The target was the N-terminal Ras-GEF domain of Ras guanine nucleotide exchange factor R from Dictyostelium discoideum.

Target sequence: GRYVPKAGTLNKLISALTQDNKHDISRYTKTFLLTYQSFTNPWKLMEKLIQRYNVPLDEKPDVRATTQLRVVSFMQTWIERNFNDFDDQLIGQLKEFRTRLLMDNNNDLAVILGGLIKKKE

The site was a mostly helical surface, formed by target residues from P61 to Q76 together with D108, L109 and I112, and bordered by loops around D20 and N106. The binder was a 117-residue nanobody.

Starting sequence: EVQLVESGGGLVQPGRSLTLSCAASGSISDLDIMGWYRQAPGKQRELVAAILGTFTKYADSVKGRFTISRDNAKNSIYLQMNSLRPEDTALYYCARWNFSSNRFGYWGQGTQVTVSS

In silico complex, binder last:
Amino acid sequence: GRYVPKAGTLNKLISALTQDNKHDISRYTKTFLLTYQSFTNPWKLMEKLIQRYNVPLDEKPDVRATTQLRVVSFMQTWIERNFNDFDDQLIGQLKEFRTRLLMDNNNDLAVILGGLIKKKE
Amino acid sequence: EVQLVESGGGLVQPGRSLTLSCAASGSISDLDIMGWYRQAPGKQRELVAAILGTFTKYADSVKGRFTISRDNAKNSIYLQMNSLRPEDTALYYCARWNFSSNRFGYWGQGTQVTVSS
């Protein structure tokens, strides 16, 4: 189909974060964060990252674990490099996601996100 | 290209602790996903813990008892195992995630942990 920035394109870009090339992954992430607001917005990006975190239950345990690690690692990079993207609405979404991590017994991840949220405000 | 060497296994009594080490021959970085697997006799290899940067994930059977950590300066990954149980008896492997194959690869030789009275 026609190339237009939308949810499907964002899903493809987030999925590309799983490619096995640490140099390309870092460069891809930096480029994505510099350009993504030309075709989407921070709130939609957060929504899609949370959807990615919700790995289907029938997935292999190691693929589930590594996907969830990648999502949270991307969130950390996003907060650290593009601090100005995080308005009150986005902070609210982060807090809701942190609550989800606690409910899922991902306490270590929740603590790290809590620290990142605190640095923002 | 990266070789992994596990150490620190042994025979211990239930309730005791062990620390496993995994030395990598090449650089490991915060972008690497590293993991520990274990395989008991007659069972399939199972993921015990994984780490990416400072983020960690654990199998339910070891949550609260095991801690994975990384020391990039020493090119090493560790598994601190507390409150060991007989069911933790296994050959423990360190592994690095291969993004191209979407699975852990580059397995070490393993280190045996035996928890027995």
């Amino acid at each position: 189909g026609r190339y237009v920035p939308k949810a499907g394109t964002l899903n493809k870009l987030i999925s590309a974060l799983t490619q096995d090339n640490k140099h390309d992954i870092s460069r891809y992430t930096k480029t994505f964060l510099l350009t993504y607001q030309s075709f989407t917005n921070p709130w939609k990006l957060m929504e899609k990252l949370i959807q990615r975190y919700n790995v289907p239950l029938d997935e292999k345990p190691d693929v589930r674990a590594t996907t969830q690690l990648r999502v949270v690692s991307f969130m950390q990079t996003w907060i650290e490099r593009n601090f100005n993207d995080f308005d009150d609405q986005l902070i609210g979404q982060l807090k809701e996601f942190r609550t989800r991590l606690l409910m899922d017994n991902n306490n270590d991840l929740a603590v790290i996100l809590g620290g990142l949220i605190k640095k923002k405000e | 290209e990266v070789q992994l060497v596990e150490s620190g296994g042994g025979l211990v009594q239930p309730g005791r602790s062990l620390t496993l080490s995994c030395a990598a021959s090449g650089s490991i970085s915060d972008l690497d996903i590293m993991g520990w697997y274990r395989q008991a006799p007659g069972k399939q290899r199972e993921l015990v813990a994984a780490i990416l940067g400072t983020f960690t994930k654990y199998a339910d059977s070891v949550k609260g008892r095991f801690t994975i950590s990384r020391d990039n300066a020493k090119n090493s990954i560790y598994l601190q195992m507390n409150s060991l149980r007989p069911e933790d008896t296994a050959l423990y492997y360190c592994a690095r995630w291969n993004f191209s194959s979407n699975r852990f690869g580059y397995w070490g030789q393993g280190t045996q942990v035996t928890v027995s009275s």

Numbering runs sequentially along each chain, without an antibody scheme, and all mutations were in the binder. Every structure and outcome here was computed, and none was checked by experiment.

## Candidate 1

L31G in CDR1 came with W97R and N98D in CDR3. Binder W97 had rested on target D62, V63 and T66, while L31 grazed target S26 and N98 had no regular partner. Under these mutations, predicted binding was probably worse, so the start was kept.

R97 formed a salt bridge with target D20 and a hydrogen bond to T66, and the G31 backbone bonded to target R70. These gains may not have repaid the loss of tryptophan's broad packing.

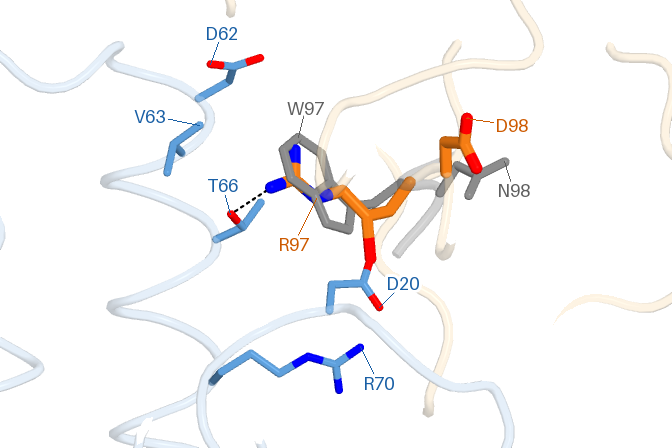
W97R and N98D near target D20, D62 and T66, with old side chains gray, new ones orange and target residues blue. Dashes in these pictures mark polar contacts in a single prediction; the text counts only contacts that most of the models share.

## Candidate 2

Next came T56P, K57D and N102D. In CDR2, T56 had hydrogen-bonded to target D108, and K57 had lain across target A65 and L69 while bonding to Q68 and N106. In CDR3, N102 brushed target V63. As long as these mutations were included, the binder was predicted to fall far short of the start.

No reliable pose emerged. Aspartate lacks lysine's reach and reverses its charge, and proline could have distorted the loop.

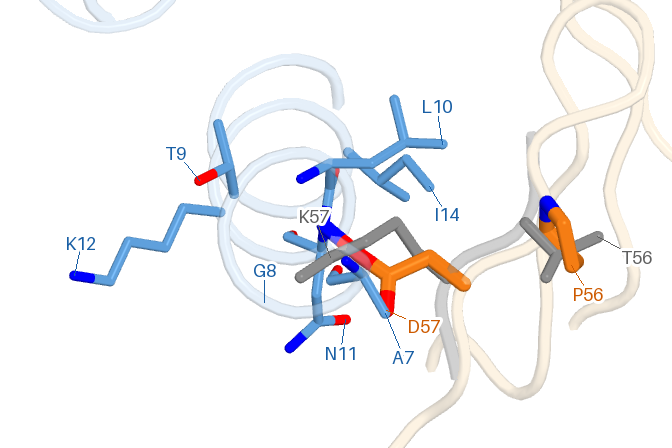
K57D and T56P near target N11 and K12, with the old binder laid onto the new pose.

## Candidate 3

L31G was paired with F99L and R103E in CDR3. Binder F99 had sat against target D20 and R70, L31 grazed target S26, and R103 made no lasting contact. This variant's modelled affinity was lower than the start's.

L99 engaged target N21 instead, E103 skimmed target K60, and G31 had no partner. Binder L52 also left target S73, so lost packing was a plausible cause.

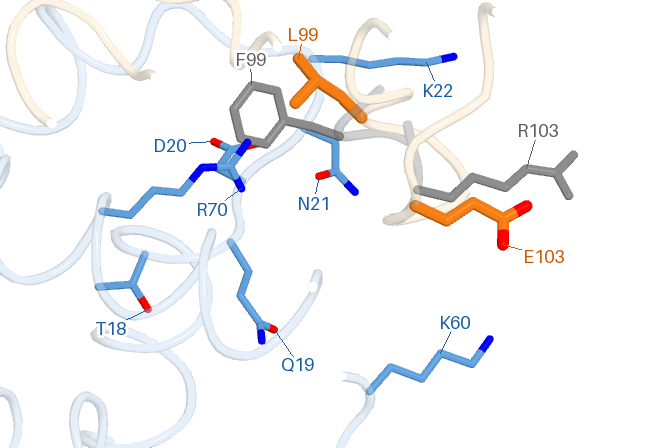
F99L and R103E with target D20, N21, K60 and R70.

## Candidate 4

This candidate combined K57S, N102D and G105A. Binder K57 had held target A65, Q68, L69 and N106, whereas N102 and G105 in CDR3 made little or no contact. What the set did to predicted binding was weaken it greatly.

The binder could not be placed with confidence. Serine was probably too short to replace lysine, although N102D, shared with candidate 2, was also a suspect.

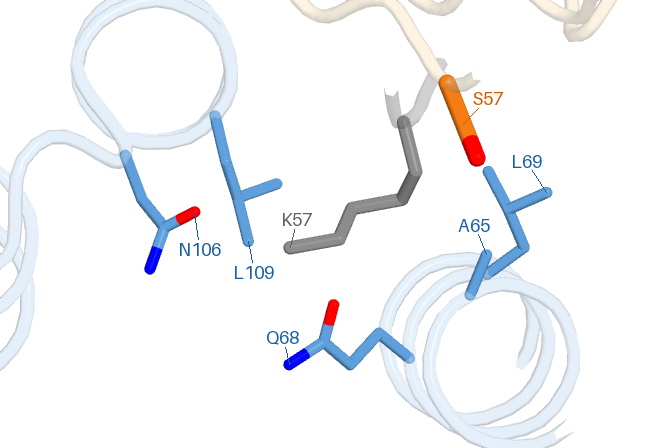
K57S with target A65, Q68, L69 and N106.

## Candidate 5

T54L changed a CDR2 residue lightly touching target Q76 and I112, and W97I replaced the ring lying on target D62, V63 and T66. The modelled interaction benefited, making this the best design so far.

I97 kept target T66, and L54 only grazed target I112. Binder F99 moved onto target D62, and the L31 backbone bonded to target R70. A smaller residue at 97 may have let its neighbors settle, though neither mutation was tested alone.

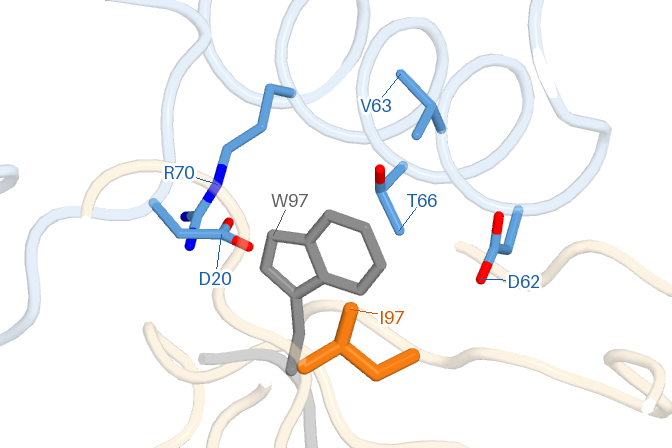
W97I with target D62, V63 and T66.

## Candidate 6

K57N, I97F and S100R were added to candidate 5. Binder K57 had bridged target Q68 and N106, I97 touched target T66, and S100 bonded to the target's D20 backbone. The predicted grip loosened, and the mutations were dropped.

N57 retained target A65, L69 and Q68 but lost N106, plausibly because asparagine is shorter. F97 stayed on target T66 and R100 met target T18. The pose also shifted, making blame hard to assign.

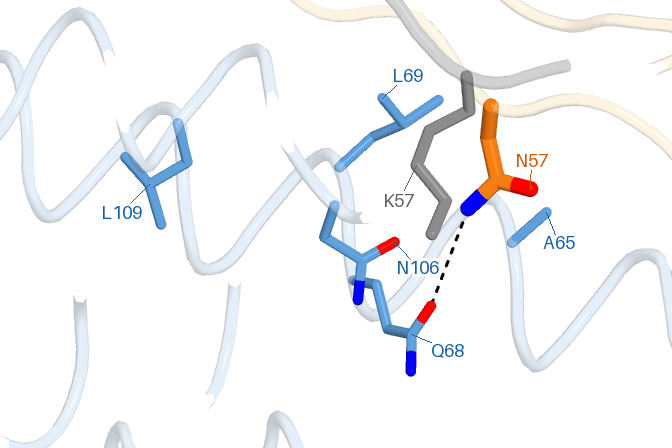
K57N with target Q68, L69 and N106.

## Candidate 7

F55L, I97Y and F99S followed. In CDR2, F55 had covered target V72, S73, Q76, L109 and I112. Binder I97 lay on target T66, and F99 on target D62, V63 and T66. Under this combination, computed binding was better, and it became the best design so far.

L55 kept all but Q76, suggesting that leucine sufficed for this largely hydrophobic patch. Y97 held target T66, while S99 turned to target N21, perhaps making room for binder F104, which now lay against target D62 and T66.

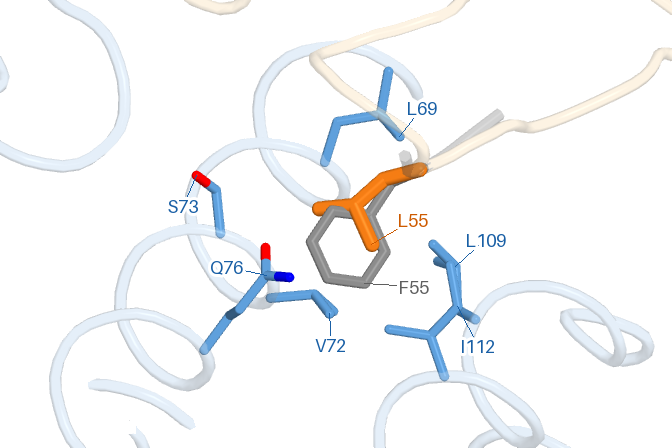
F55L with target V72, S73, L109 and I112.

## Candidate 8

Candidate 7 then received L31G, L54T and N102G. Binder L31 had leaned on target I25 and S26, L54 grazed target I112, and N102 had no stable partner. With these included, the binder was expected to slightly outbind its parent, and all three were carried forward.

The G31 backbone hydrogen-bonded to target R70, while T54 and G102 made only glancing contacts. Glycine's flexibility may have helped, but L31G had also appeared in candidates 1 and 3 without an overall gain.

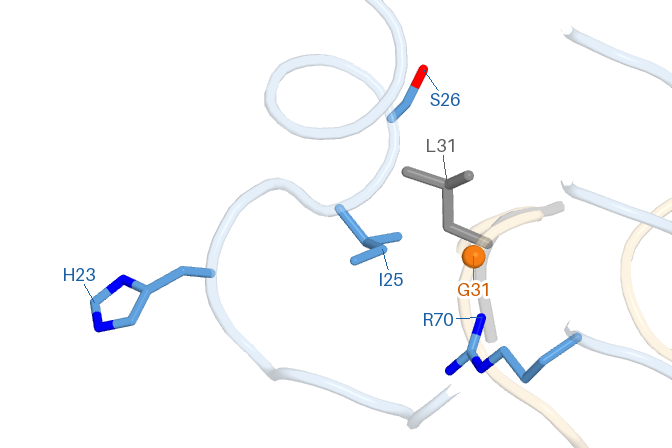
L31G with target I25, S26 and R70.

## Candidate 9

The mutations were I33D, Y97R and G102N. In CDR1, I33 had nestled against target T66 and R70. Binder Y97 touched target D20 and T66, and G102 brushed target V63. Predicted affinity came out lower than for candidate 8.

D33 formed a salt bridge with target R70, and R97 and N102 both gained hydrogen bonds. However, R97 sat near the positive target R70, and binder D60 lost its bond to target N105. Repulsion and the cost of burying charges may have outweighed the gains.

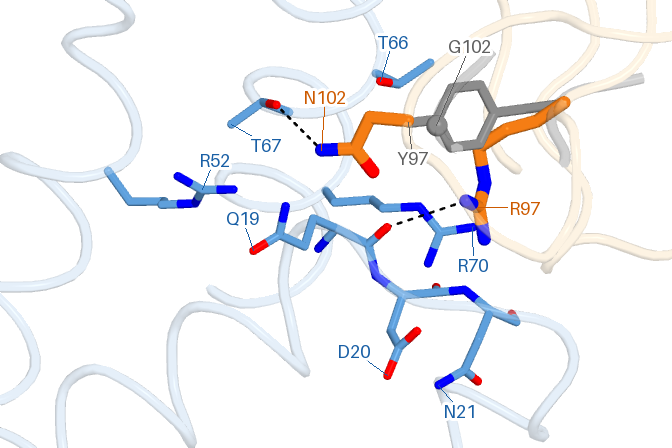
Y97R and G102N with target D20, T66, T67 and R70.

## Candidate 10

T56A, Y97L and S99F came together. Binder T56 had bonded to target D108, Y97 lay on target D20 and T66, and S99 bonded to that aspartate's backbone. Their effect was to leave predicted binding about as it was, so candidate 8 stayed.

A56 and L97 made only faint contacts, but F99 spread over target Q19, D20 and R70, and binder R103 paired with target D62. Gains and losses may have cancelled.

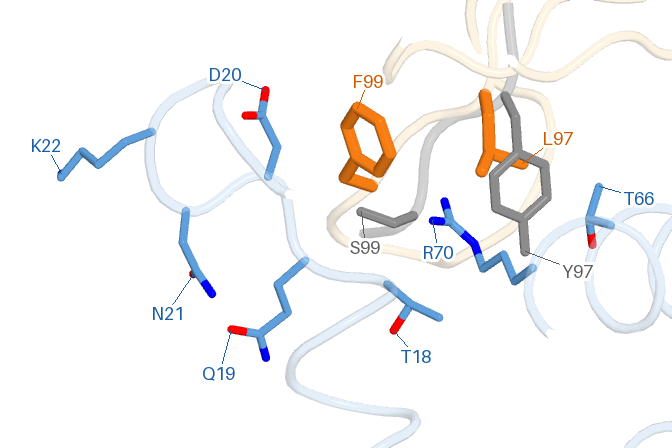
S99F and Y97L with target Q19, D20, T66 and R70.

## Candidate 11

Here the mutations were T54S, Y97R and R103E. Binder T54 had skimmed target Q76 and I112, Y97 rested on target D20 and T66, and R103 sat near the like-charged target K60. The computed interaction was essentially unaffected, and nothing was carried forward.

S54 behaved like threonine, while R97 and E103 formed salt bridges with target D20 and K60, respectively. Such pairs often barely repay the cost of shedding water, which could explain the tie.

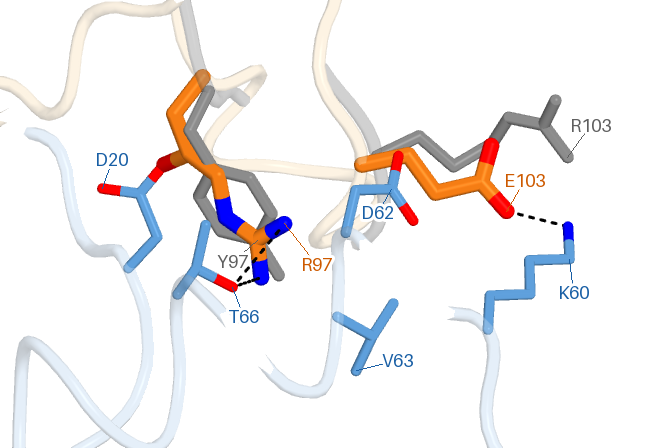
Y97R and R103E with target D20, K60 and T66.

## Candidate 12

T54Y, K57L and Y97K were tried next. Binder K57 had spanned target A65, L69 and L109 and bonded to Q68 and N106. T54 was peripheral, and Y97 touched target D20 and T66. The modelled grip loosened sharply relative to candidate 8.

The binder adopted a different pose, with L57 on the target patch around V72 and I112, Y54 beside target K22, and K97 scarcely engaged. Leucine cannot make lysine's side-chain hydrogen bonds, which may have helped set the original orientation.

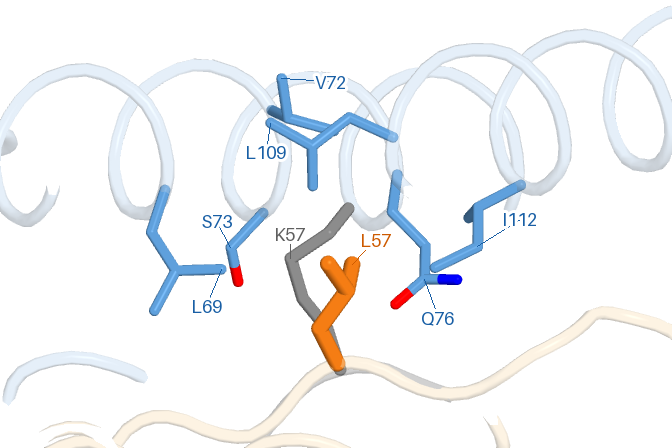
K57L near target L69, V72 and I112, with the old binder laid onto the new pose.

## Candidate 13

I33T and Y97A shrank two residues touching target T66, the first also contacting target R70 and the second D20. Under this pair, predicted binding was about the same, and candidate 8 remained the best design so far.

T33 hydrogen-bonded to target D20, and A97 rested against it. New backbone bonds from binder S99 and G102 may have compensated for the lost bulk.

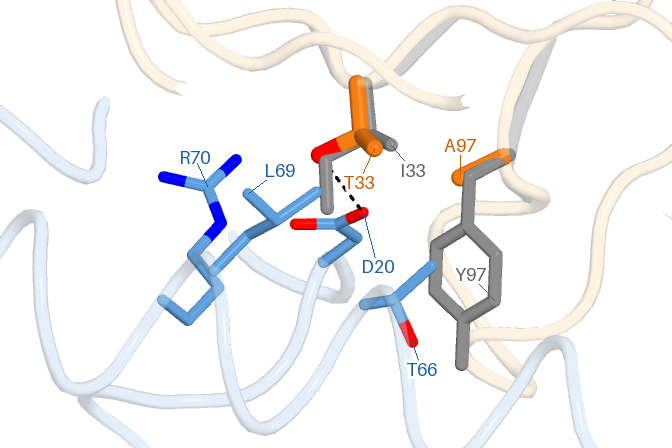
I33T and Y97A with target D20, T66 and R70.

## Candidate 14

A50K and L55R in CDR2 accompanied G102V. Binder L55 had occupied the patch of target V72, S73, L109 and I112, while A50 grazed target L69 and G102 target V63. As long as it carried these, the binder was expected to badly underperform candidate 8.

There was no trustworthy pose to interpret. Two long, charged side chains probably suited that hydrophobic surface poorly.

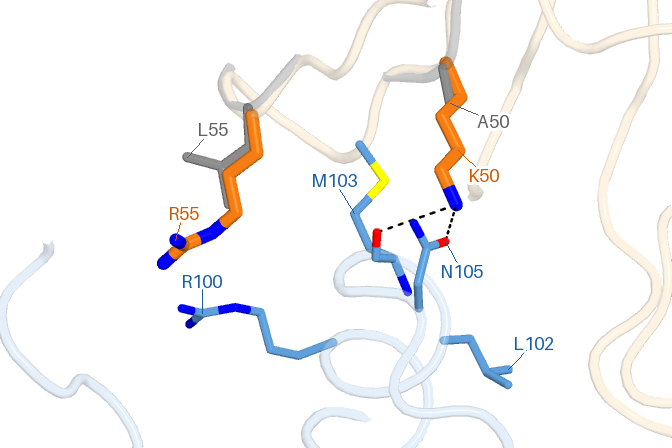
L55R and A50K near target R100, M103 and N105, with the old binder laid onto the new pose.

## Candidate 15

N98D altered a residue with no consistent contact, and R103E one close to target K60. Compared with candidate 8, the computed affinity was lower.

E103 again paired with target K60, D98 found no partner, and framework L47 lost target D62. Since R103E had been tolerated in candidate 11, N98D was the likelier cause, though its contacts did not explain why.

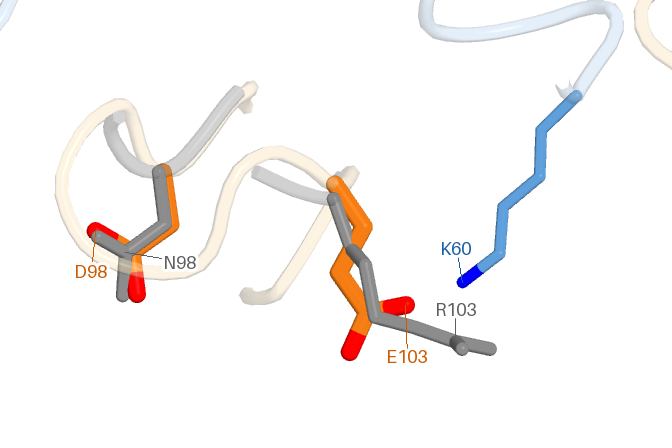
R103E and N98D with target K60.

## Candidate 16

T56A and S99F were combined with S101G. Binder T56 had bonded to target D108 and S99 to the target's D20 backbone, while S101 had no regular partner. These mutations left modelled binding roughly unchanged and were not kept.

F99 lay against target D20, A56 made only light contacts, and G101 stayed unengaged. As in candidate 10, extra packing may have offset the lost hydrogen bonds.

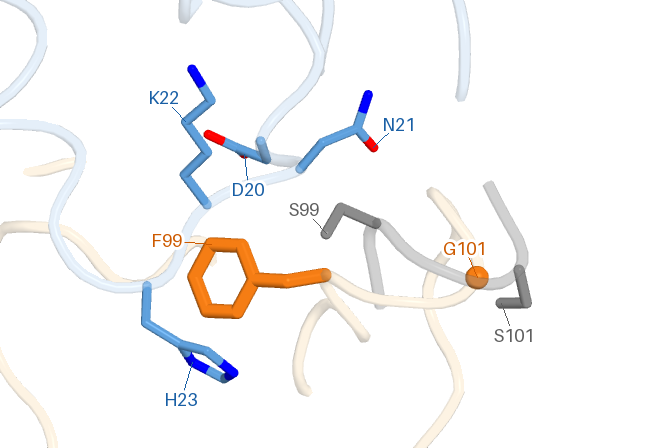
S99F and S101G with target D20, N21 and K22.

## What the predictions favored

Candidate 8 was the best overall and was predicted to bind far better than the start. Its net mutations were L31G, F55L, W97Y, F99S and N102G.

Final sequence: EVQLVESGGGLVQPGRSLTLSCAASGSISDGDIMGWYRQAPGKQRELVAAILGTLTKYADSVKGRFTISRDNAKNSIYLQMNSLRPEDTALYYCARYNSSSGRFGYWGQGTQVTVSS

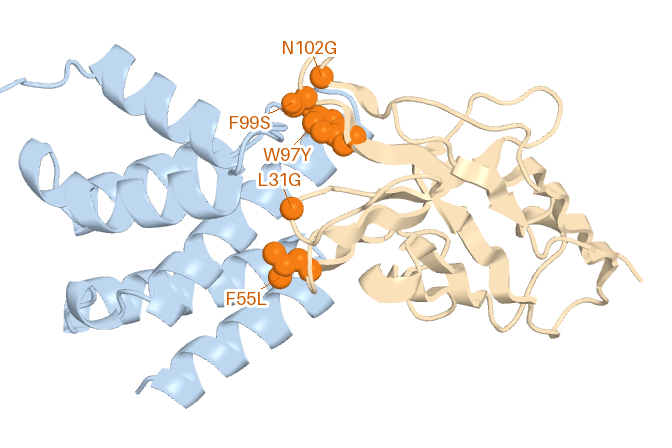
The final complex, with the target pale blue, the binder pale orange and side chains differing from the start as orange spheres.

Because mutations always came in groups, preferences at single positions remained inferences. The clearest lay in CDR2. The predictions favored lysine at 57, with its stem on target A65 and L69 and hydrogen bonds to Q68 and N106, and a hydrophobic residue at 55 against target V72, L109 and I112. Binder L52 added packing around target L69, and binder Y37, L47 and F104 surrounded target D62, though none of these was varied.

CDR3 was more forgiving. The best design had tyrosine at 97 and serine at 99 beside target D20, but variants with leucine or alanine at 97, or phenylalanine at 99, kept pace. Added salt bridges never came with a predicted improvement. The predictions favored keeping K57, leaving charge off positions 50 and 55, and, more tentatively, avoiding aspartate at 98 and 102.